The antibody Fv in this design covers a patch of the thiamine biosynthesis protein ThiS from Clostridia where several β-strands meet their connecting loops. The surface mixes aliphatic side chains, glutamates and a tyrosine. All structures and binding effects described here are computed, and would take experiments to confirm.

Target sequence: MIINGTEMIFENGITITTLLTHLNLSSEKVVIEVNYEIIPKENYENHKLYKADIIEVVSFVGGG

Starting Fv: VH: DVQLVESGGGLVQPGGSLRLSCTVSGISVSGYLFTWVRQAPGKGLEYIGYITLLGITYYADSVKGRFTISKDTSKNTVYLQMNSLRAEDTAVYYCARASKEVRTPDLWGQGTLVTVSS VL: DIQMTQSPSTLSASVGDRVTITCQSSQNVFSETYLSWYQQKPGKAPKLLIYWASSLQSGVPSRFSGSGSGTEFTLTISSLQPDDFATYYCAGLFYGNLYTFGQGTKLEIK

Computed backbone of the complex, before any changes:
Amino acid sequence: MIINGTEMIFENGITITTLLTHLNLSSEKVVIEVNYEIIPKENYENHKLYKADIIEVVSFVGGG
Amino acid sequence: DVQLVESGGGLVQPGGSLRLSCTVSGISVSGYLFTWVRQAPGKGLEYIGYITLLGITYYADSVKGRFTISKDTSKNTVYLQMNSLRAEDTAVYYCARASKEVRTPDLWGQGTLVTVSS
Amino acid sequence: DIQMTQSPSTLSASVGDRVTITCQSSQNVFSETYLSWYQQKPGKAPKLLIYWASSLQSGVPSRFSGSGSGTEFTLTISSLQPDDFATYYCAGLFYGNLYTFGQGTKLEIK
């Protein structure tokens, strides 16, 4: 899958929540786009990701 | 009925700047990925760059640092700001939308001509 | 540096002919199949024909087909019609969010 322009290899069917854990990112501090669609945070635990997905993750930091 | 209409093309001198607009109707610019593609007279198609739903931008090496893609959701418009223009930037400039189903540019505007000449 | 090379650059054919255009890239396209084919007529914007190597865009005649994966792709027109004389481009997505077009293939009436 492409994540922020970089190829990363994960198991097919990994959830957004599990992906964010692997990336060391808090779900409360990100916005995620999968295949040209913004995914609501309430769907992160159930939204499965696959090798053909194009993913953009934008994190925001309250303090730096 | 979805339409993309490019505007702002014209004659500009080398080293100059120009802003192109892609005015969108029938869909919201916030809901889709938008691409700029150019075509020099008698030549092939060249990707310039694109802007994602989250506002993240990617550019071809030939325009990095000189061109900027942005969007204004209140005007439902995508922009291409072109700085430090060169003769090789002379082209018809197209904007295009990519749907989430197809994930490649599947709807194109008519194009606007930019001529960079002394 | 990513190179996308189409063959042939110009093709002369008659109505009813089967024509084949190839696209070869110096690197694998994203997901092995993130390659599209476009048709362009003079003075017009490109029109999407094929996406993901082999998927036919809605409204495109079934005489158009695409195949291939990785670095080598083919557009086939099974029985050429008068409306098909145009220039054809492949376009691929690569890692690093690099889109690239092939140089084009002009299909002319013989």

H: and L: mark the binder's heavy and light chains, numbered sequentially rather than by an antibody scheme; unprefixed residues belong to the target. Each step mutates the reference, meaning the best design so far.

Step 1. What does L:L93F do in CDR-L3?

Result: It scores level with the reference and is not kept. Leucine grazes I2 and I54, whereas phenylalanine settles against I54. Gains and losses elsewhere may cancel: L:N97 finds a hydrogen bond to E56, but H:K100 loses its salt bridge to E37.

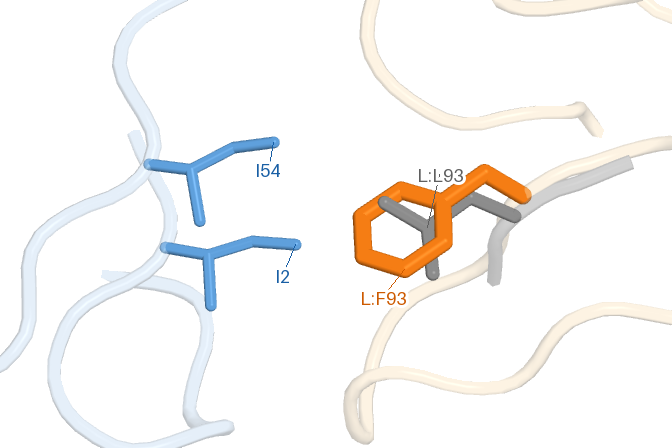
L:L93F beside I2 and I54, with the old side chain gray, the new one orange and target residues blue. Only one of the repeated predictions is pictured each time, with dashes for its possible hydrogen bonds; some don't hold up in repeat predictions, and the text doesn't count them.

Step 2. How does H:T52S fare in CDR-H2?

Result: The mutation is predicted to be harmless, and the reference stays. Serine keeps the hydrogen bond to E33 while giving up threonine's packing on E56, suggesting that the hydroxyl matters more than the methyl.

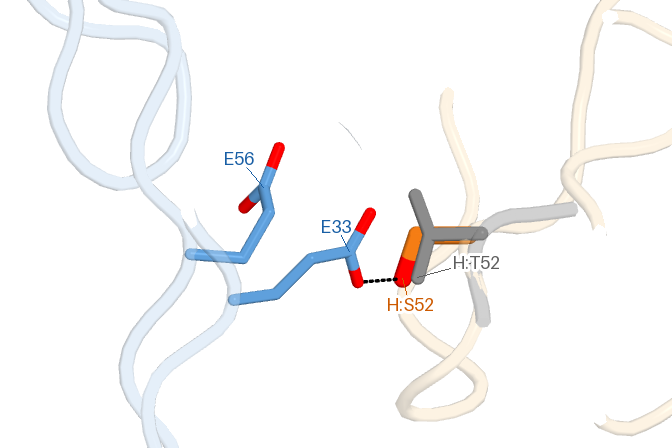
H:T52S with E33 and E56.

Step 3. What about lengthening a CDR-L3 amide with L:N97Q?

Result: Predicted affinity holds steady, so asparagine remains. Glutamine turns faint contacts into packing on I2 and G5 and a hydrogen bond to E56, yet these bring no evident benefit.

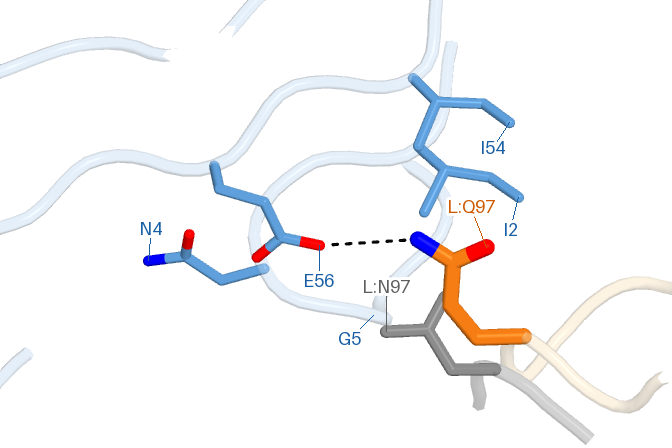
L:N97Q among I2, N4, G5, I54 and E56.

Step 4. What happens with H:L33V in CDR-H1?

Result: This scores above the reference and replaces it. Both side chains pack on Y36, while elsewhere H:Y58 gains contact with N4 and L:N97 hydrogen-bonds to E56. The shorter valine may let neighboring loops seat better.

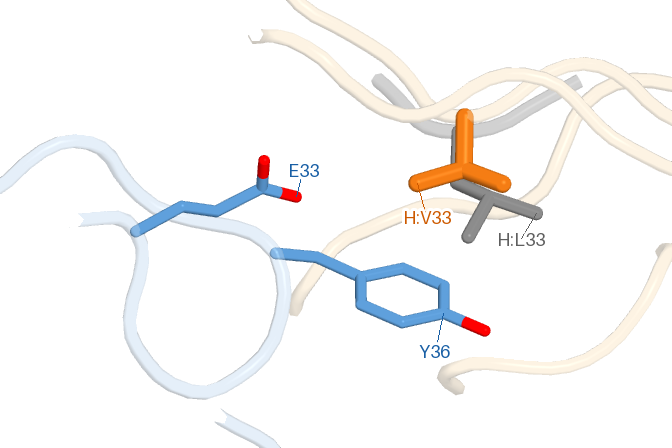
H:L33V with E33 and Y36.

Step 5. How do H:I56R+H:Y58L+L:Y95R work together?

Result: Predicted affinity hardly moves, and none is adopted. The arginines form salt bridges, H:R56 with E56 and L:R95 with E7. Leucine, however, gives up H:Y58's packing and its hydrogen bonds to E56 and the G5 backbone. The new charge pairs may merely offset that loss.

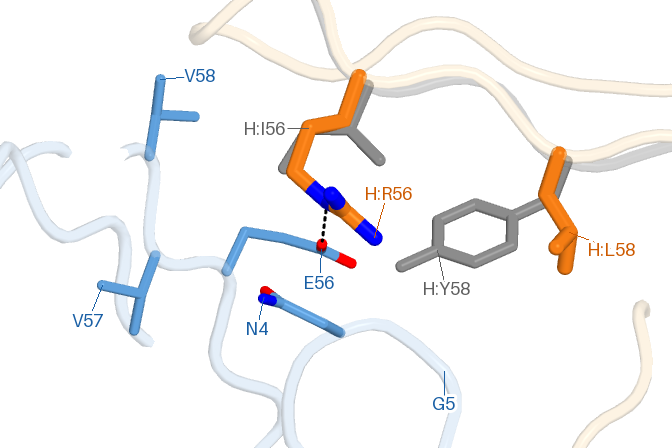
H:I56R+H:Y58L near N4, G5, E56, V57 and V58.

Step 6. What does H:L53H do in CDR-H2?

Result: It scores far below the reference, with no reliable binding pose. Leucine lies against E33, Y36, E37 and I38, and its backbone hydrogen-bonds to E33. A flat, polar imidazole probably fits this niche poorly.

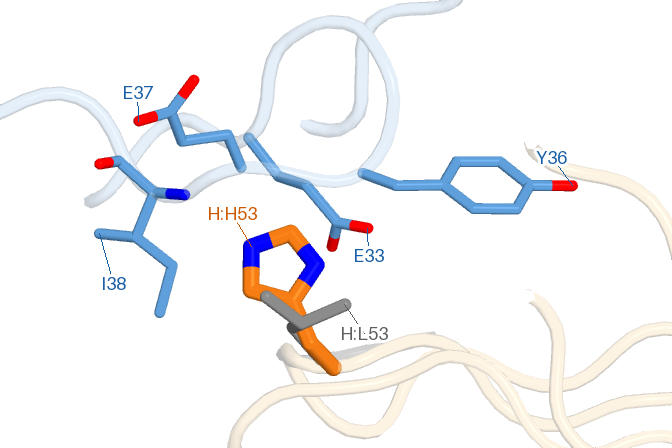
H:L53H laid onto the earlier design's pose, with E33, Y36, E37 and I38.

Step 7. And H:L54Y, next door?

Result: The mutation is predicted to destabilize the complex severely, leaving the pose uncertain. This leucine nestles among V31, I32, E33, I38, E56 and V58, and also makes a backbone hydrogen bond to E33. Tyrosine is plausibly too large for the largely aliphatic hollow.

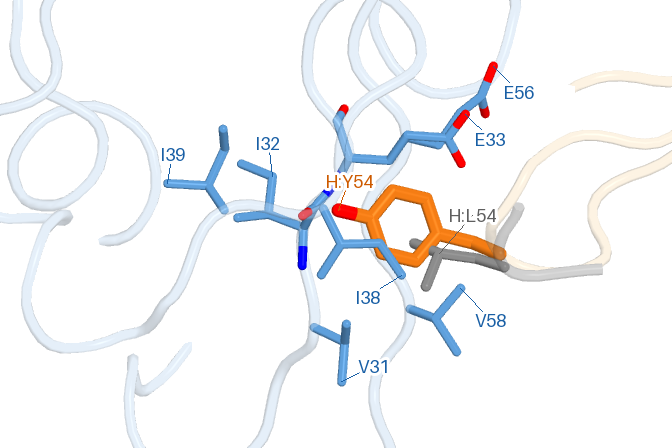
H:L54Y laid onto the earlier design's pose, amid V31, I32, E33, I38, I39, E56 and V58.

Step 8. What follows from H:R103S in CDR-H3?

Result: Predicted affinity falls sharply, and the Fv cannot be placed with confidence. Arginine hydrogen-bonds to N35 and packs along N35 and Y36. Serine presumably cannot reach that loop.

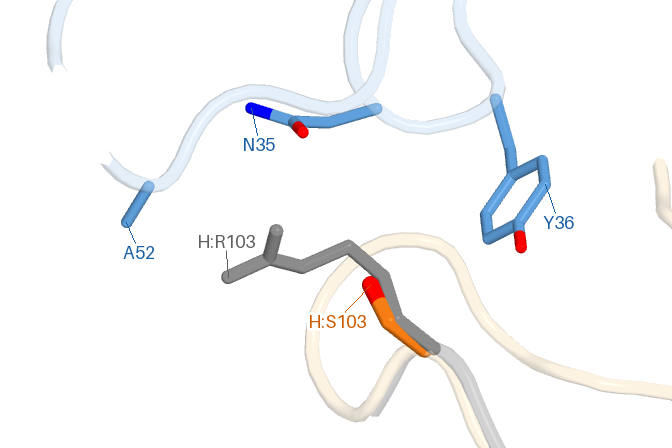
H:R103S with N35, Y36 and A52.

Step 9. How does H:Y58P+H:R103Y compare?

Result: The pair is expected to hurt badly, again without a trustworthy pose. Proline removes the tyrosine that meets N4, G5 and E56, while tyrosine at H:103 offers bulk without arginine's flexibility or charge. Either mutation could be responsible.

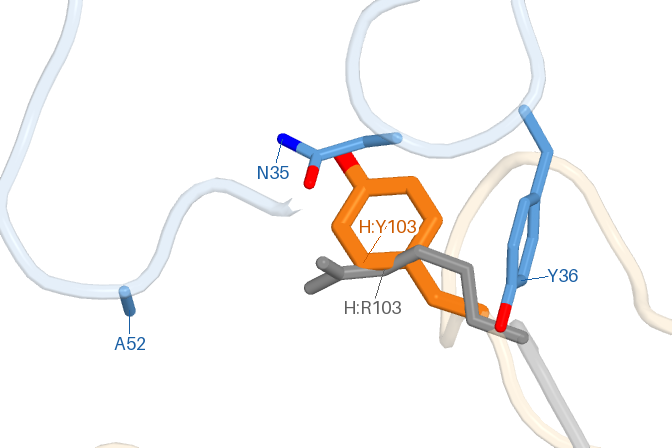
H:R103Y with N35, Y36 and A52.

Step 10. What about trimming CDR-H2 with H:T52S+H:I56V?

Result: Predicted affinity rises, and both mutations enter the reference. Serine holds the hydrogen bond to E33; valine keeps packing on E56 but releases V58. L:F30 picks up M1, while L:Y99 loses its hydrogen bond to Y36. Serine alone made no difference on an earlier background, so the gain may come from valine or the combination.

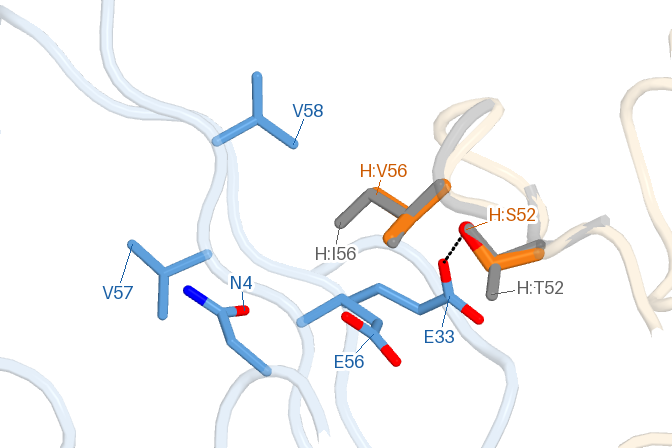
H:T52S+H:I56V near N4, E33, E56, V57 and V58.

Step 11. What does L:L93P do to CDR-L3?

Result: It is predicted to be harmful and is dropped. Leucine only brushes I54, and proline makes no lasting contact. So small a loss suggests that proline's backbone constraints may also disturb the loop.

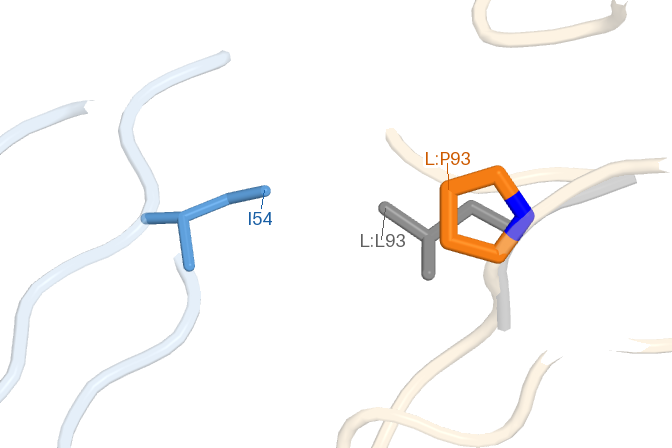
L:L93P beside I54.

Step 12. How does L:Y95V fare in the same loop?

Result: The mutation is predicted to stabilize the complex and is carried forward. In the current reference, tyrosine only skims I2 and G5, whereas valine packs on E7. A compact side chain may sit more easily against this strand.

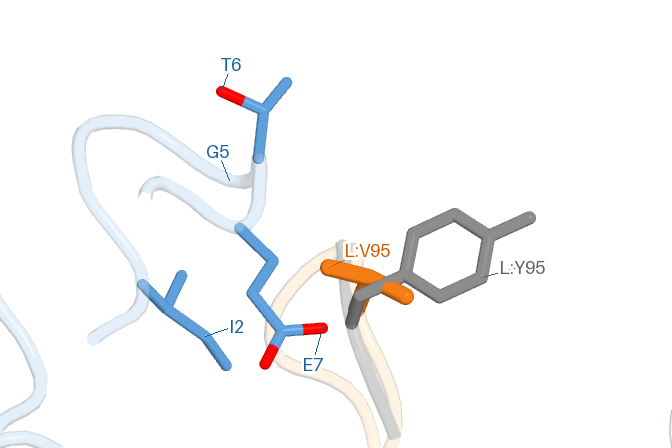
L:Y95V with I2, G5, T6 and E7.

Step 13. What comes of L:Y34A+L:L93F+L:F94Y?

Result: The trio scores above the reference and takes its place. Alanine in CDR-L1 surrenders tyrosine's packing on A52 and I54 and its hydrogen bond to the A52 backbone, which H:R103 now bonds to instead. L:F93 keeps contact with I54, and L:94 remains marginal at I2. Removing the tyrosine may make room for the arginine, though no mutation can be credited individually.

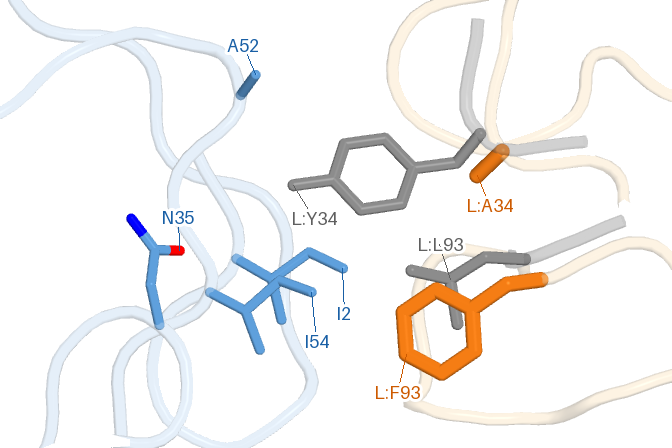
L:Y34A+L:L93F near I2, N35, A52 and I54.

Step 14. What is the effect of H:G31D+H:L54I+L:Y94F?

Result: Predicted affinity falls, and the set is discarded. H:31 in CDR-H1 and L:94 make only glancing contacts before and after. Isoleucine keeps the backbone hydrogen bond to E33 but trades I32 for V57. Its branching may suit the hollow less well, although the other mutations could contribute.

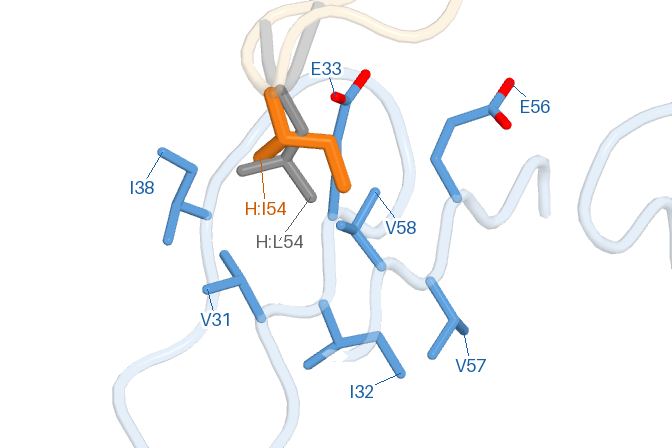
H:L54I among V31, I32, E33, I38, E56, V57 and V58.

Step 15. How about H:L53P+H:Y58N+L:G96A?

Result: This scores far below the reference. Proline, lacking an amide hydrogen, loses the backbone hydrogen bond to E33, along with packing on E37. Asparagine abandons N4, G5 and E56, and H:L54 slips off I32 and E56. Alanine preserves the backbone pairing with G5, so the CDR-H2 changes are the likelier cause.

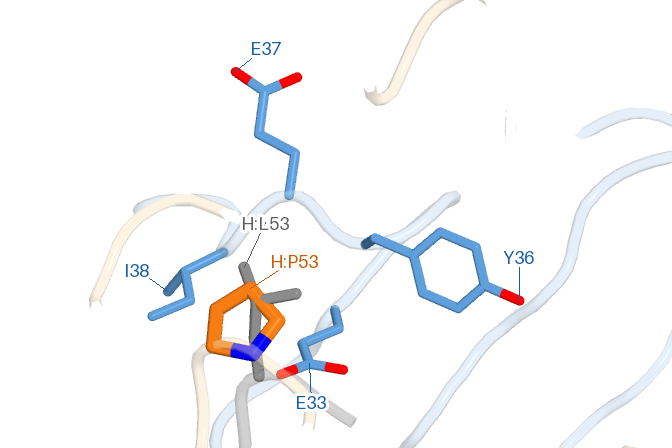
H:L53P with E33, Y36, E37 and I38.

Step 16. What happens with H:G55D+L:F93R?

Result: The pair is predicted to be harmless, and the reference stands. Neither residue at H:55 in CDR-H2 engages the target. Arginine still packs on I54 and adds a hydrogen bond to Y36, perhaps balanced by H:Y50 losing its packing on Y36 and L:V95 leaving T6.

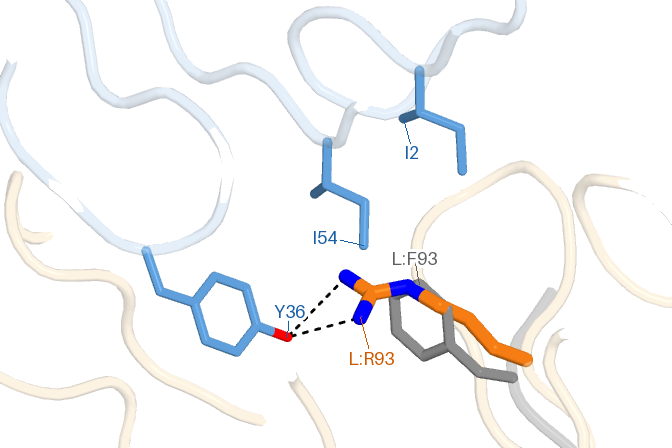
L:F93R with I2, Y36 and I54.

Step 17. Where does H:G31N+H:G55D+L:Y99K land?

Result: It scores about even with the reference and is not retained. H:31 and L:99 (CDR-L3) only graze Y36 in either form, and H:55 stays clear of the target. These peripheral positions seem tolerant, even though H:Y58 loosens its hold on N4 and G5.

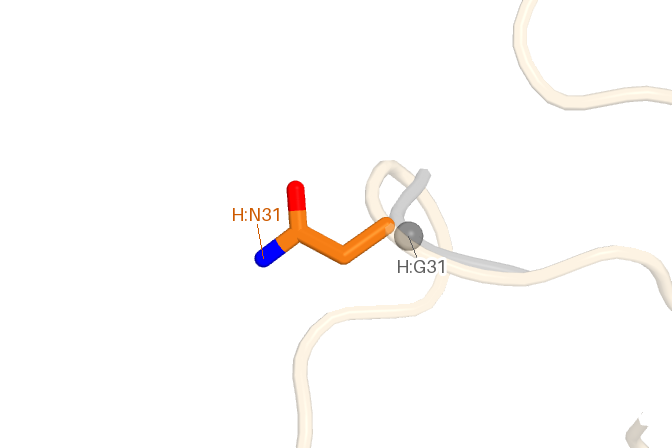
H:G31N, with no target residue close enough to be drawn.

Step 18. What does L:F30G do in CDR-L1?

Result: It is expected to hurt greatly and is rejected. Phenylalanine covers M1, I2, A52 and I54, and glycine holds none of them. L:S31 also leaves A52, and H:R103 loses its hydrogen bond there, suggesting that the ring anchors this side of the interface.

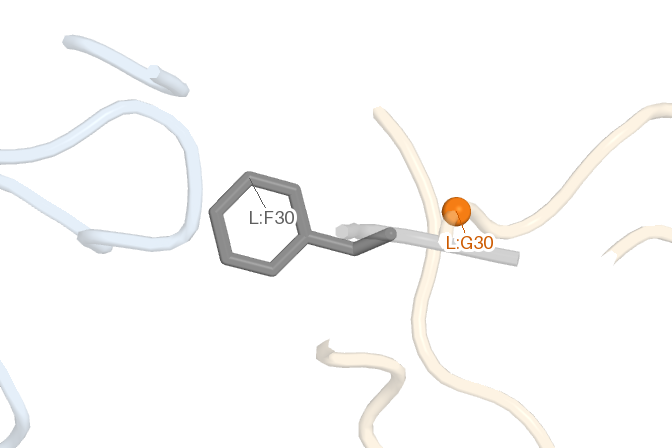
L:F30G, with the old binder laid onto the new pose and no target residue close enough to be drawn.

The best design is the one from step 13, carrying H:L33V+H:T52S+H:I56V+L:Y34A+L:L93F+L:F94Y+L:Y95V. It scores far above the start, and its interface is predicted with confidence.

Final Fv: VH: DVQLVESGGGLVQPGGSLRLSCTVSGISVSGYVFTWVRQAPGKGLEYIGYISLLGVTYYADSVKGRFTISKDTSKNTVYLQMNSLRAEDTAVYYCARASKEVRTPDLWGQGTLVTVSS VL: DIQMTQSPSTLSASVGDRVTITCQSSQNVFSETALSWYQQKPGKAPKLLIYWASSLQSGVPSRFSGSGSGTEFTLTISSLQPDDFATYYCAGFYVGNLYTFGQGTKLEIK

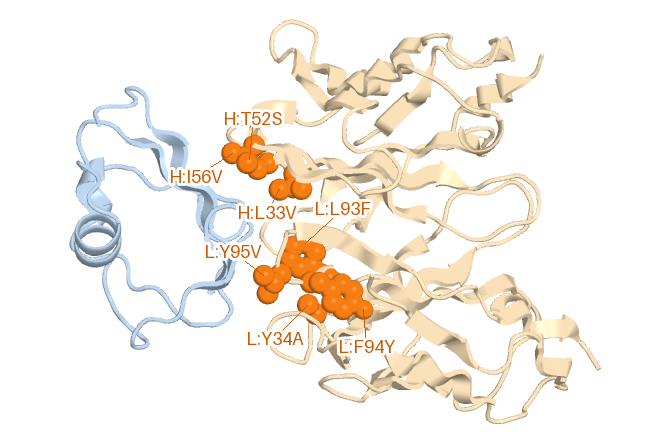
The whole final complex, with the target pale blue, the binder pale orange and side chains that differ from the start as orange spheres.

For this target, the predictions favor leucines at H:53 and H:54, filling the surface around I38 while their backbone bonds to E33. They favor a large hydrophobic ring at L:30 over M1, I2, A52 and I54, and arginine at H:103 reaching N35, Y36 and the A52 backbone. A small hydroxyl at H:52 serves E33. Tyrosine at H:58 links G5 and E56, though it was only ever replaced alongside other mutations.

Around these anchors, compact side chains do well: valine at H:33 and L:95 and, within combinations, valine at H:56 and alanine at L:34. L:93 accepts leucine, phenylalanine or arginine against I54. The predictions argue against aromatic rings at H:53 or H:54, proline in the contacting loops, and stripping back L:F30 or H:R103. Adding salt bridges or hydrogen bonds does not by itself ensure higher predicted affinity.